# Designing a minibinder against a putative RNA methyltransferase

The target was a putative RNA methyltransferase from Holdemanella.

Target sequence: MLICPVCKKKLIKENKTFRCENNHSFDCAKQGYVNLSRKQTKNHGDNALMVKARTDFLEKDYYDFMRQYVKRKANGSIYLDAGCGQGYYTKEIGTNFEHSYGIDLSKEAILHASKQDKHTQYIVGSLFDMPFLDESIDCVTSIFVPLGQD

Starting binder: MKVIVLEKVVENGKIYLKLLVDGEEVKFDLDIVEDDDKNTVTITLKYGDEVKTRTLDIKDYEALNKDGMVFPR

The two are predicted to dock like this:
Amino acid sequence: MLICPVCKKKLIKENKTFRCENNHSFDCAKQGYVNLSRKQTKNHGDNALMVKARTDFLEKDYYDFMRQYVKRKANGSIYLDAGCGQGYYTKEIGTNFEHSYGIDLSKEAILHASKQDKHTQYIVGSLFDMPFLDESIDCVTSIFVPLGQD
Amino acid sequence: MKVIVLEKVVENGKIYLKLLVDGEEVKFDLDIVEDDDKNTVTITLKYGDEVKTRTLDIKDYEALNKDGMVFPR
């Protein structure tokens, strides 16, 4: 499923480290997420205050009916939420799948998602260069992601 | 691979939610009504015979609508 952002070879997880055959390694944070972006900056996507505001709003569950509708359509073994934000949709939909992934450029959003959802492997990464083996994902969702860029 | 896309679409001044499931399009009608006296916004979503209505505090709506997004991710 995951590939090395440097050499594009398959990543193998050993304990809390992803490693490719060329010995590139990527350590999981304490919260469980892994940064597979080629740039080590947090300057993209939502900051901490925006993440908190969106989370507080979503926790009122105004959109649970939409989340449940998407969940009923999402099936398979391996799930990816592309542009997952802070994981509101991911944590619910991902329960349908044996393997669940969420990718977003915002480190702050991914940090929040990783604290609340241990079933999903959250990834800091770009939707323009997603670190997944071709044809390794059974179901992909894109939920309110800005147009035209992925 | 199954692909599911949910997005906000604006056409001719009207706002819709569009759901694509493997290329099959479903469109949800969206109605947004502000009540300045109560400091609330009511969002009504319609699909076929289903109607879902939610009322939000205006602060929550304004925080999310700042970027033109009523449905955050």

All structures were computed, and every effect on binding described here is a prediction rather than a measurement.

## The binder's sheet and trailing loop

Round 1 introduced I43R/L45R into the binder's fourth strand and was predicted to weaken binding. L45 had rested against target F65 and M66, whereas R45 kept only F65. R43 gained a hydrogen bond to the backbone of target Y62, but charge beside this nonpolar patch probably cost more than it returned. The starting sequence remained the working design.

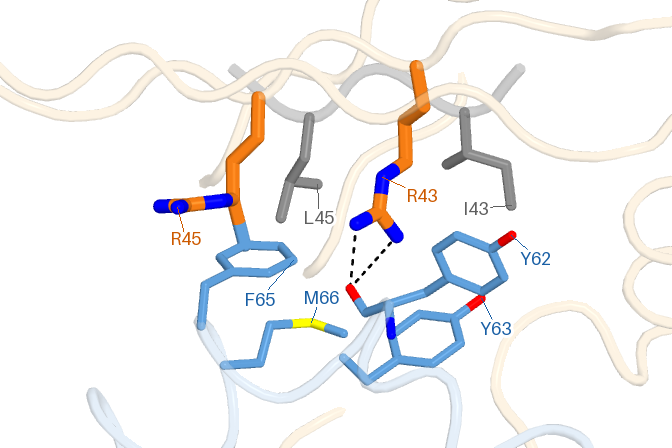
I43R/L45R near target Y62, Y63, F65 and M66, with old side chains gray, new ones orange and target residues blue. Throughout, dashed lines are the polar contacts of just the one model drawn; the description keeps to bonds found in a majority of the models.

In round 2, E7F/V70Y left predicted binding about the same and was not kept. Binder position 7, on the first strand, only grazed target F144 with either side chain. Position 70, in the trailing loop, hydrogen-bonded to target Y63 through its backbone, which tyrosine could do as well as valine.

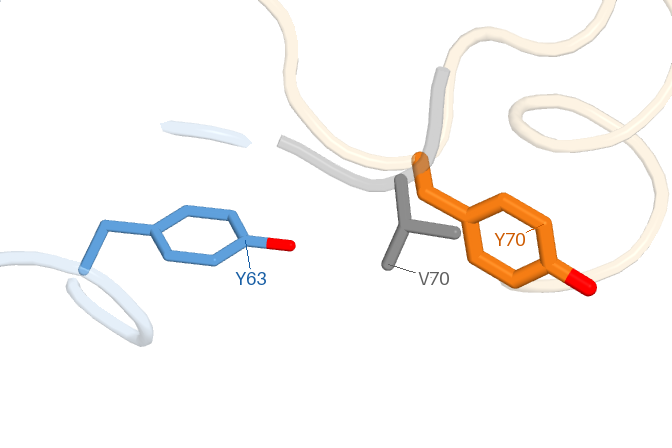
V70Y beside target Y63.

L30Q/K66R, in round 3, was predicted to strengthen binding and became the working design. Neither binder position, in the third strand and trailing loop respectively, held a steady target contact before or after, and binder F28 lost touch with target Y69. The contacts did not explain the gain.

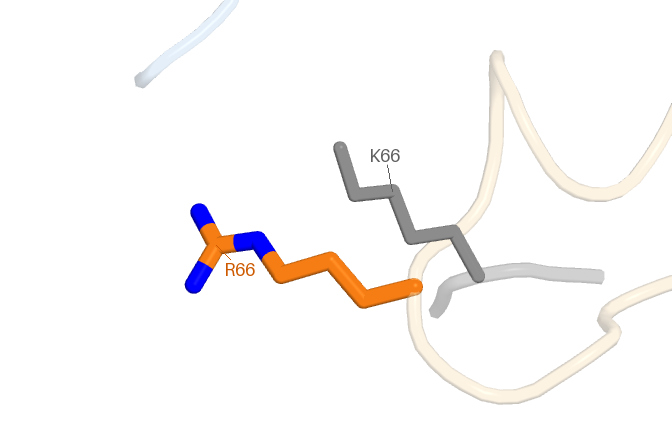
K66R, with no target residue close enough to draw.

Round 4 tried V3R/R54W, with no appreciable change in predicted binding, and the pair was dropped. On the first strand, binder position 3 still only brushed target V140. On the fifth, W54 kept the arginine's contact with target Y62 and added Y63, apparently without benefit.

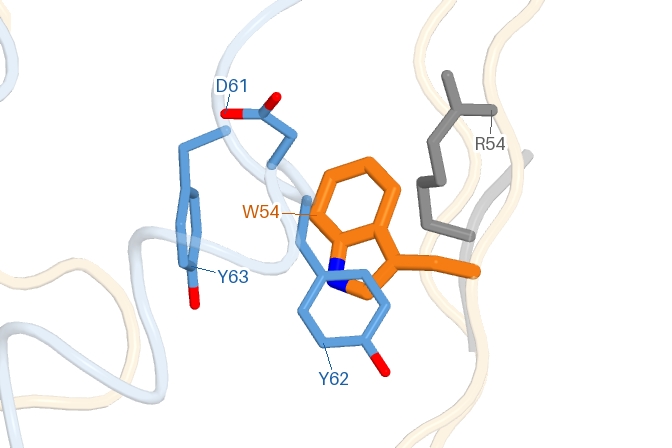
R54W with target D61, Y62 and Y63.

## The paired strands and the binder's tail

Round 5's L6Q/V70D was predicted to weaken binding sharply and was discarded. Binder L6 had formed backbone hydrogen bonds with target S142 and F144, extending the target's sheet, while lying against I143 and F144. Q6 retained only a glancing contact with F144. The binder moved, and the backbone bond at its position 70 switched from target Y63 to R54. Lost strand pairing seemed the likelier cause, though the aspartate may have contributed.

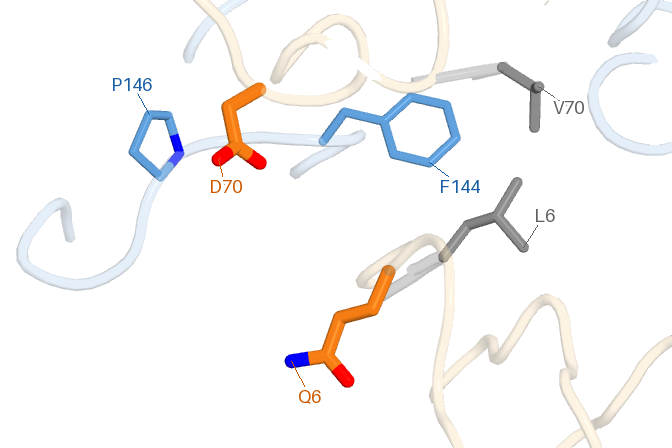
L6Q/V70D near target F144 and P146, with the old binder laid onto the new pose.

A large predicted weakening also followed I4E/V26L in round 6, so the working design stood. Binder I4 had paired its backbone with target V140 and S142 and tucked its side chain against K73, A74 and T141; loop residue V26 had only skimmed target Y69. The variant could not be placed reliably, leaving its contacts unknown. Burying a carboxylate in the isoleucine's place was a plausible culprit.

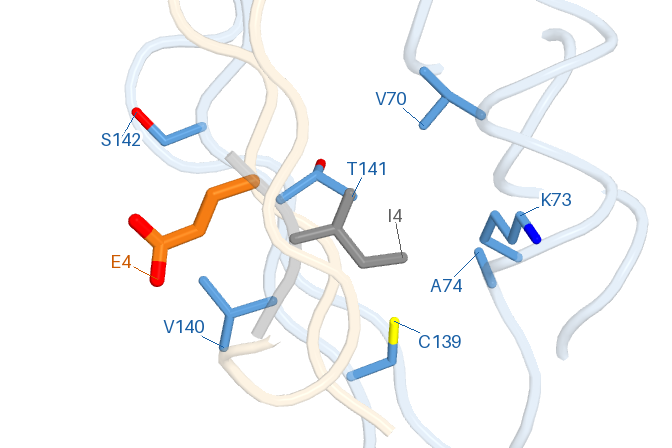
I4E laid onto the earlier design's pose, among target V70, K73, A74 and C139 to S142.

With R54L/R73E in round 7, predicted binding held level, and neither mutation was retained. The binder's terminal R73 had made a salt bridge with target D104 and touched V145 and P146. E73 had no lasting partner, and binder L54 only grazed target Y62. As the binder resettled, its E50 formed a salt bridge with target R72, perhaps offsetting the losses.

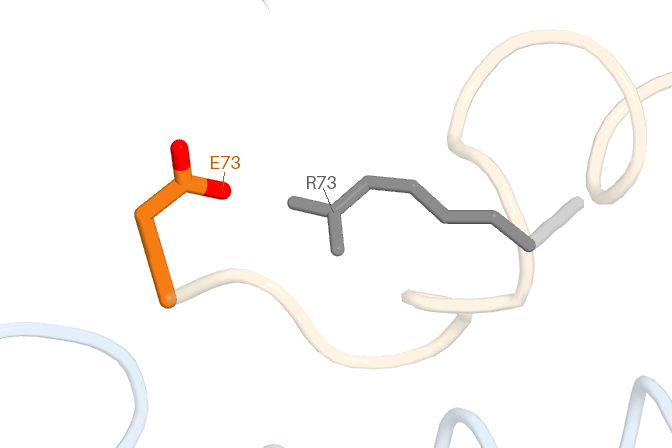
R73E, with the old binder laid onto the new pose and no target residue close enough to draw.

Round 8, E7D/F71N, was likewise neutral for predicted binding and was set aside. Binder D7 remained peripheral, while N71 gave up the phenylalanine's contacts with target Y63 and F144. In the adjusted pose, binder K8 reached F144 instead. The tail's aromatic contacts therefore looked replaceable.

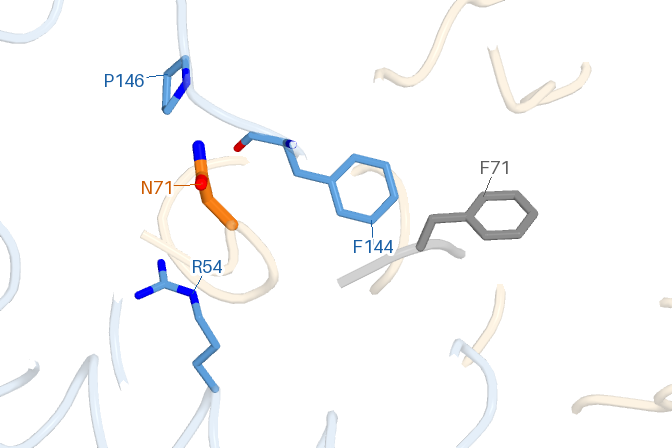
F71N near target R54, F144 and P146, with the old binder laid onto the new pose.

Round 9 combined I4W/E50L, which was predicted to weaken binding and was rejected. Binder W4 preserved the strand pairing and added contacts with target Y69 and V70, but binder K2 lost its hydrogen bond to the backbone of target K73. L50, on the fifth strand, made only faint contacts. The indole may have been too bulky for a site that accommodated isoleucine: touching more residues need not mean fitting better.

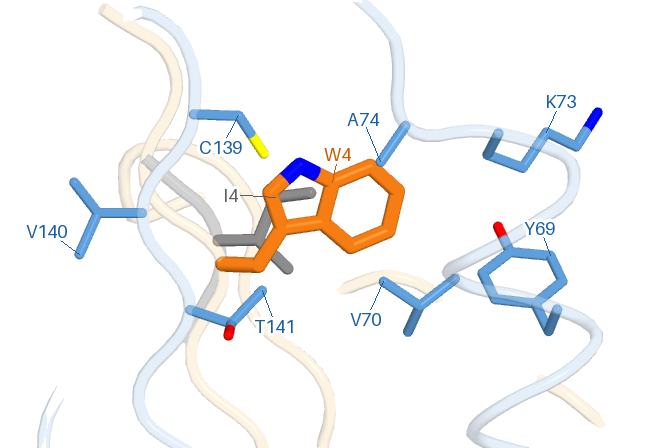
I4W among target Y69, V70, K73, A74 and C139 to T141.

## The target's helical face

In round 10, Y47H/L64N made little difference to predicted binding and was not adopted. On the binder's fourth strand, Y47 had lain against target F65 and Y69, whereas histidine scarcely reached Y69. In the binder's helix, N64 kept target F57 but lost target R54. Why the thinner packing cost so little was unclear.

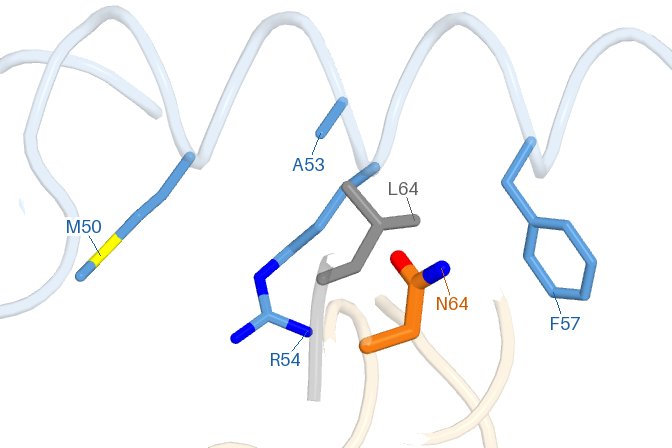
L64N near target M50, A53, R54 and F57.

Predicted binding was again essentially unchanged in round 11 with K52F/L56M, both on the fifth strand, and the working design stayed. Binder F52 met target F65, as the lysine had. M56 kept target Y62 but released F57, which binder D60 picked up, possibly an even trade.

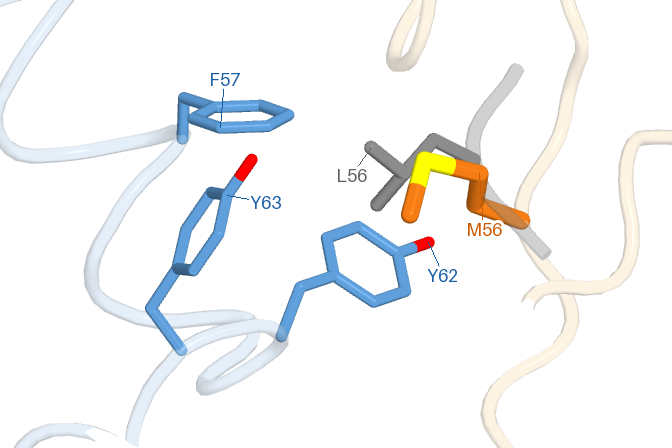
L56M with target F57, Y62 and Y63.

Round 12 brought V3M/L45Y, which was predicted to strengthen binding and was carried forward. Binder M3 still only brushed target V140, and Y45 lay against target F65 as the leucine had. The binder repositioned, however: its K8 reached target F144, E50 formed a salt bridge with target R72, and D60 hydrogen-bonded to target Y62, while its F71 left Y63 and F144. An aromatic ring may have suited F65 better than leucine or arginine, but neither mutation was tested alone.

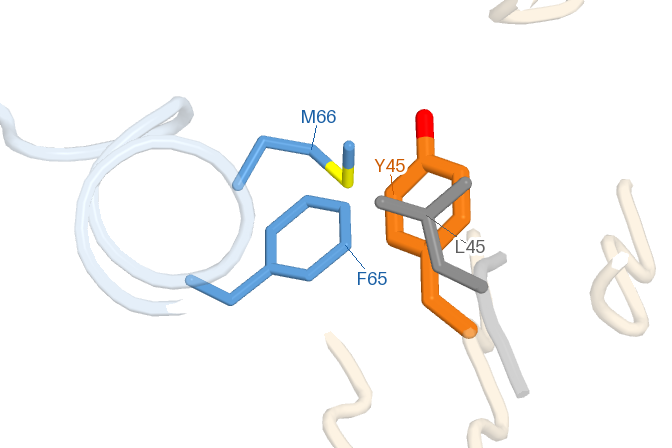
L45Y beside target F65 and M66.

M3E/A63V, in round 13, was predicted to weaken binding and went no further. Binder E3 stayed at the margin of target V140. In the binder's helix, A63 had touched target F57, but valine met A53 instead, and binder D60 lost its hold on target Y62. The branched side chain may have displaced the helix, although the new charge at position 3 could also have mattered.

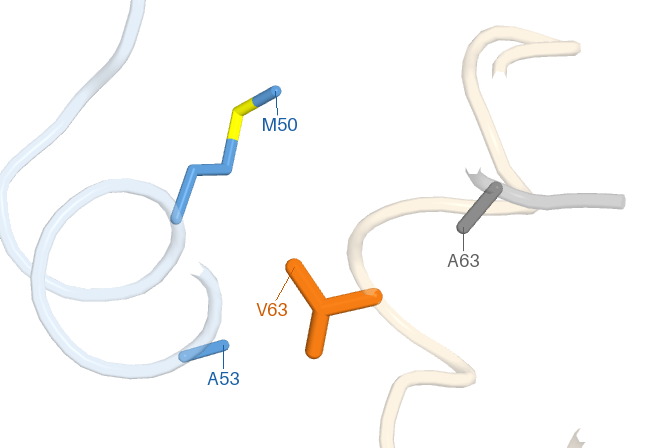
A63V near target M50 and A53, with the old binder laid onto the new pose.

## The binder's ends and sheet face

Round 14 tested F71P/R73Q; predicted binding hardly moved, and the pair was left out. Binder F71 had by then been touching only target P146, and R73 had no stable partner. Neither replacement engaged the target, again suggesting that these tail side chains contributed little.

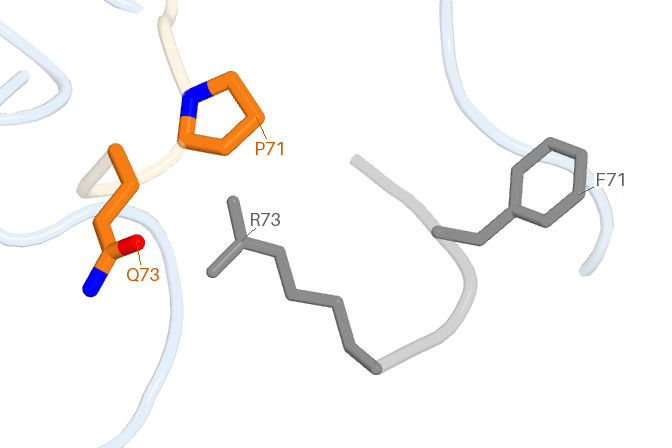
F71P/R73Q, with the old binder laid onto the new pose and no target residue close enough to draw.

In round 15, K2L/K8V on the first strand was predicted to weaken binding and was not kept. Binder L2 maintained backbone pairing with target D138 and V140, but could not reproduce the lysine's hydrogen bond to the backbone of target K73. V8 kept target F144 but lost Y63. The binder also shifted, breaking its E50 salt bridge and D60's hydrogen bond. Both lysines may have helped through their reach.

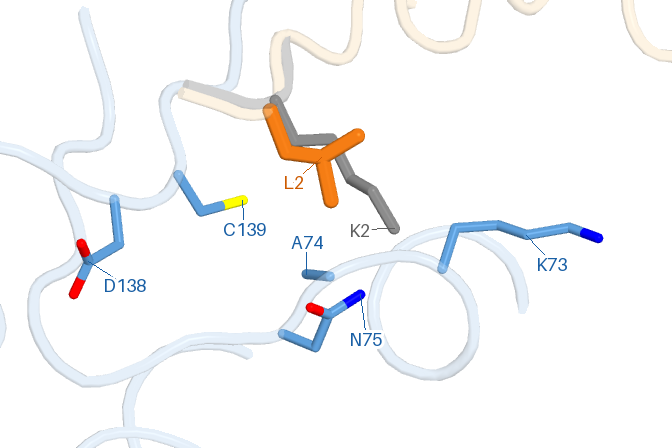
K2L near target K73, A74, N75, D138 and C139.

Round 16 made Y47F/R54L, which was predicted to strengthen binding and became the working design. Binder Y47 had hydrogen-bonded to target Y69 and K73. Without the hydroxyl, F47 settled against target F65, M66 and Y69. Binder L54 lost the arginine's bond to the backbone of target D61 but kept Y62. Broader nonpolar packing apparently outweighed the lost hydrogen bonds. R54L had appeared in a neutral pair earlier, which pointed toward F47 without isolating it.

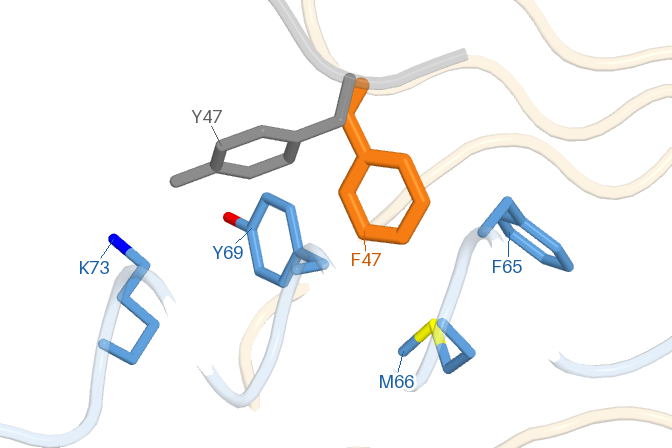
Y47F with target F65, M66, Y69 and K73.

## What this target wants from a binder

The best design overall carried V3M/L30Q/L45Y/Y47F/R54L/K66R. It had a confidently modelled interface and was predicted to bind far more strongly than the start.

Final binder: MKMIVLEKVVENGKIYLKLLVDGEEVKFDQDIVEDDDKNTVTITYKFGDEVKTLTLDIKDYEALNRDGMVFPR

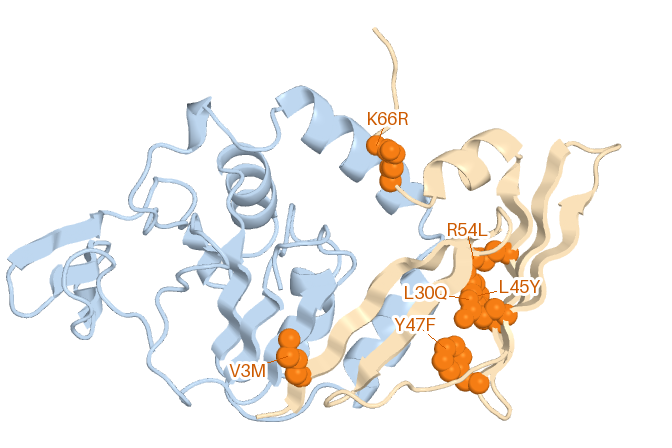
The final complex, with the target pale blue, the binder pale orange and side chains that differ from the start as orange spheres.

The predictions favored a first strand paired with the target's edge from D138 to F144, carried by binder K2, I4 and L6. They favored medium-sized aliphatic side chains at 4 and 6, and lysines at 2 and 8 to reach the target's K73 backbone and Y63.

Against the target's helical patch of F65, M66 and Y69, they favored uncharged aromatics, with tyrosine at binder position 45 and phenylalanine at 47. Around target F57 and Y62, the preferred arrangement had a small residue at binder 63, leucines at 54 and 56, and D60 bonding to Y62 and target K60. Binder E50 supplied a salt bridge to target R72. Binder positions 7, 71 and 73 tolerated change.

Since mutations came in pairs, each preference remained an inference. The predictions argued chiefly against charge or great bulk at binder position 4, a polar residue at 6, and arginines at 43 and 45.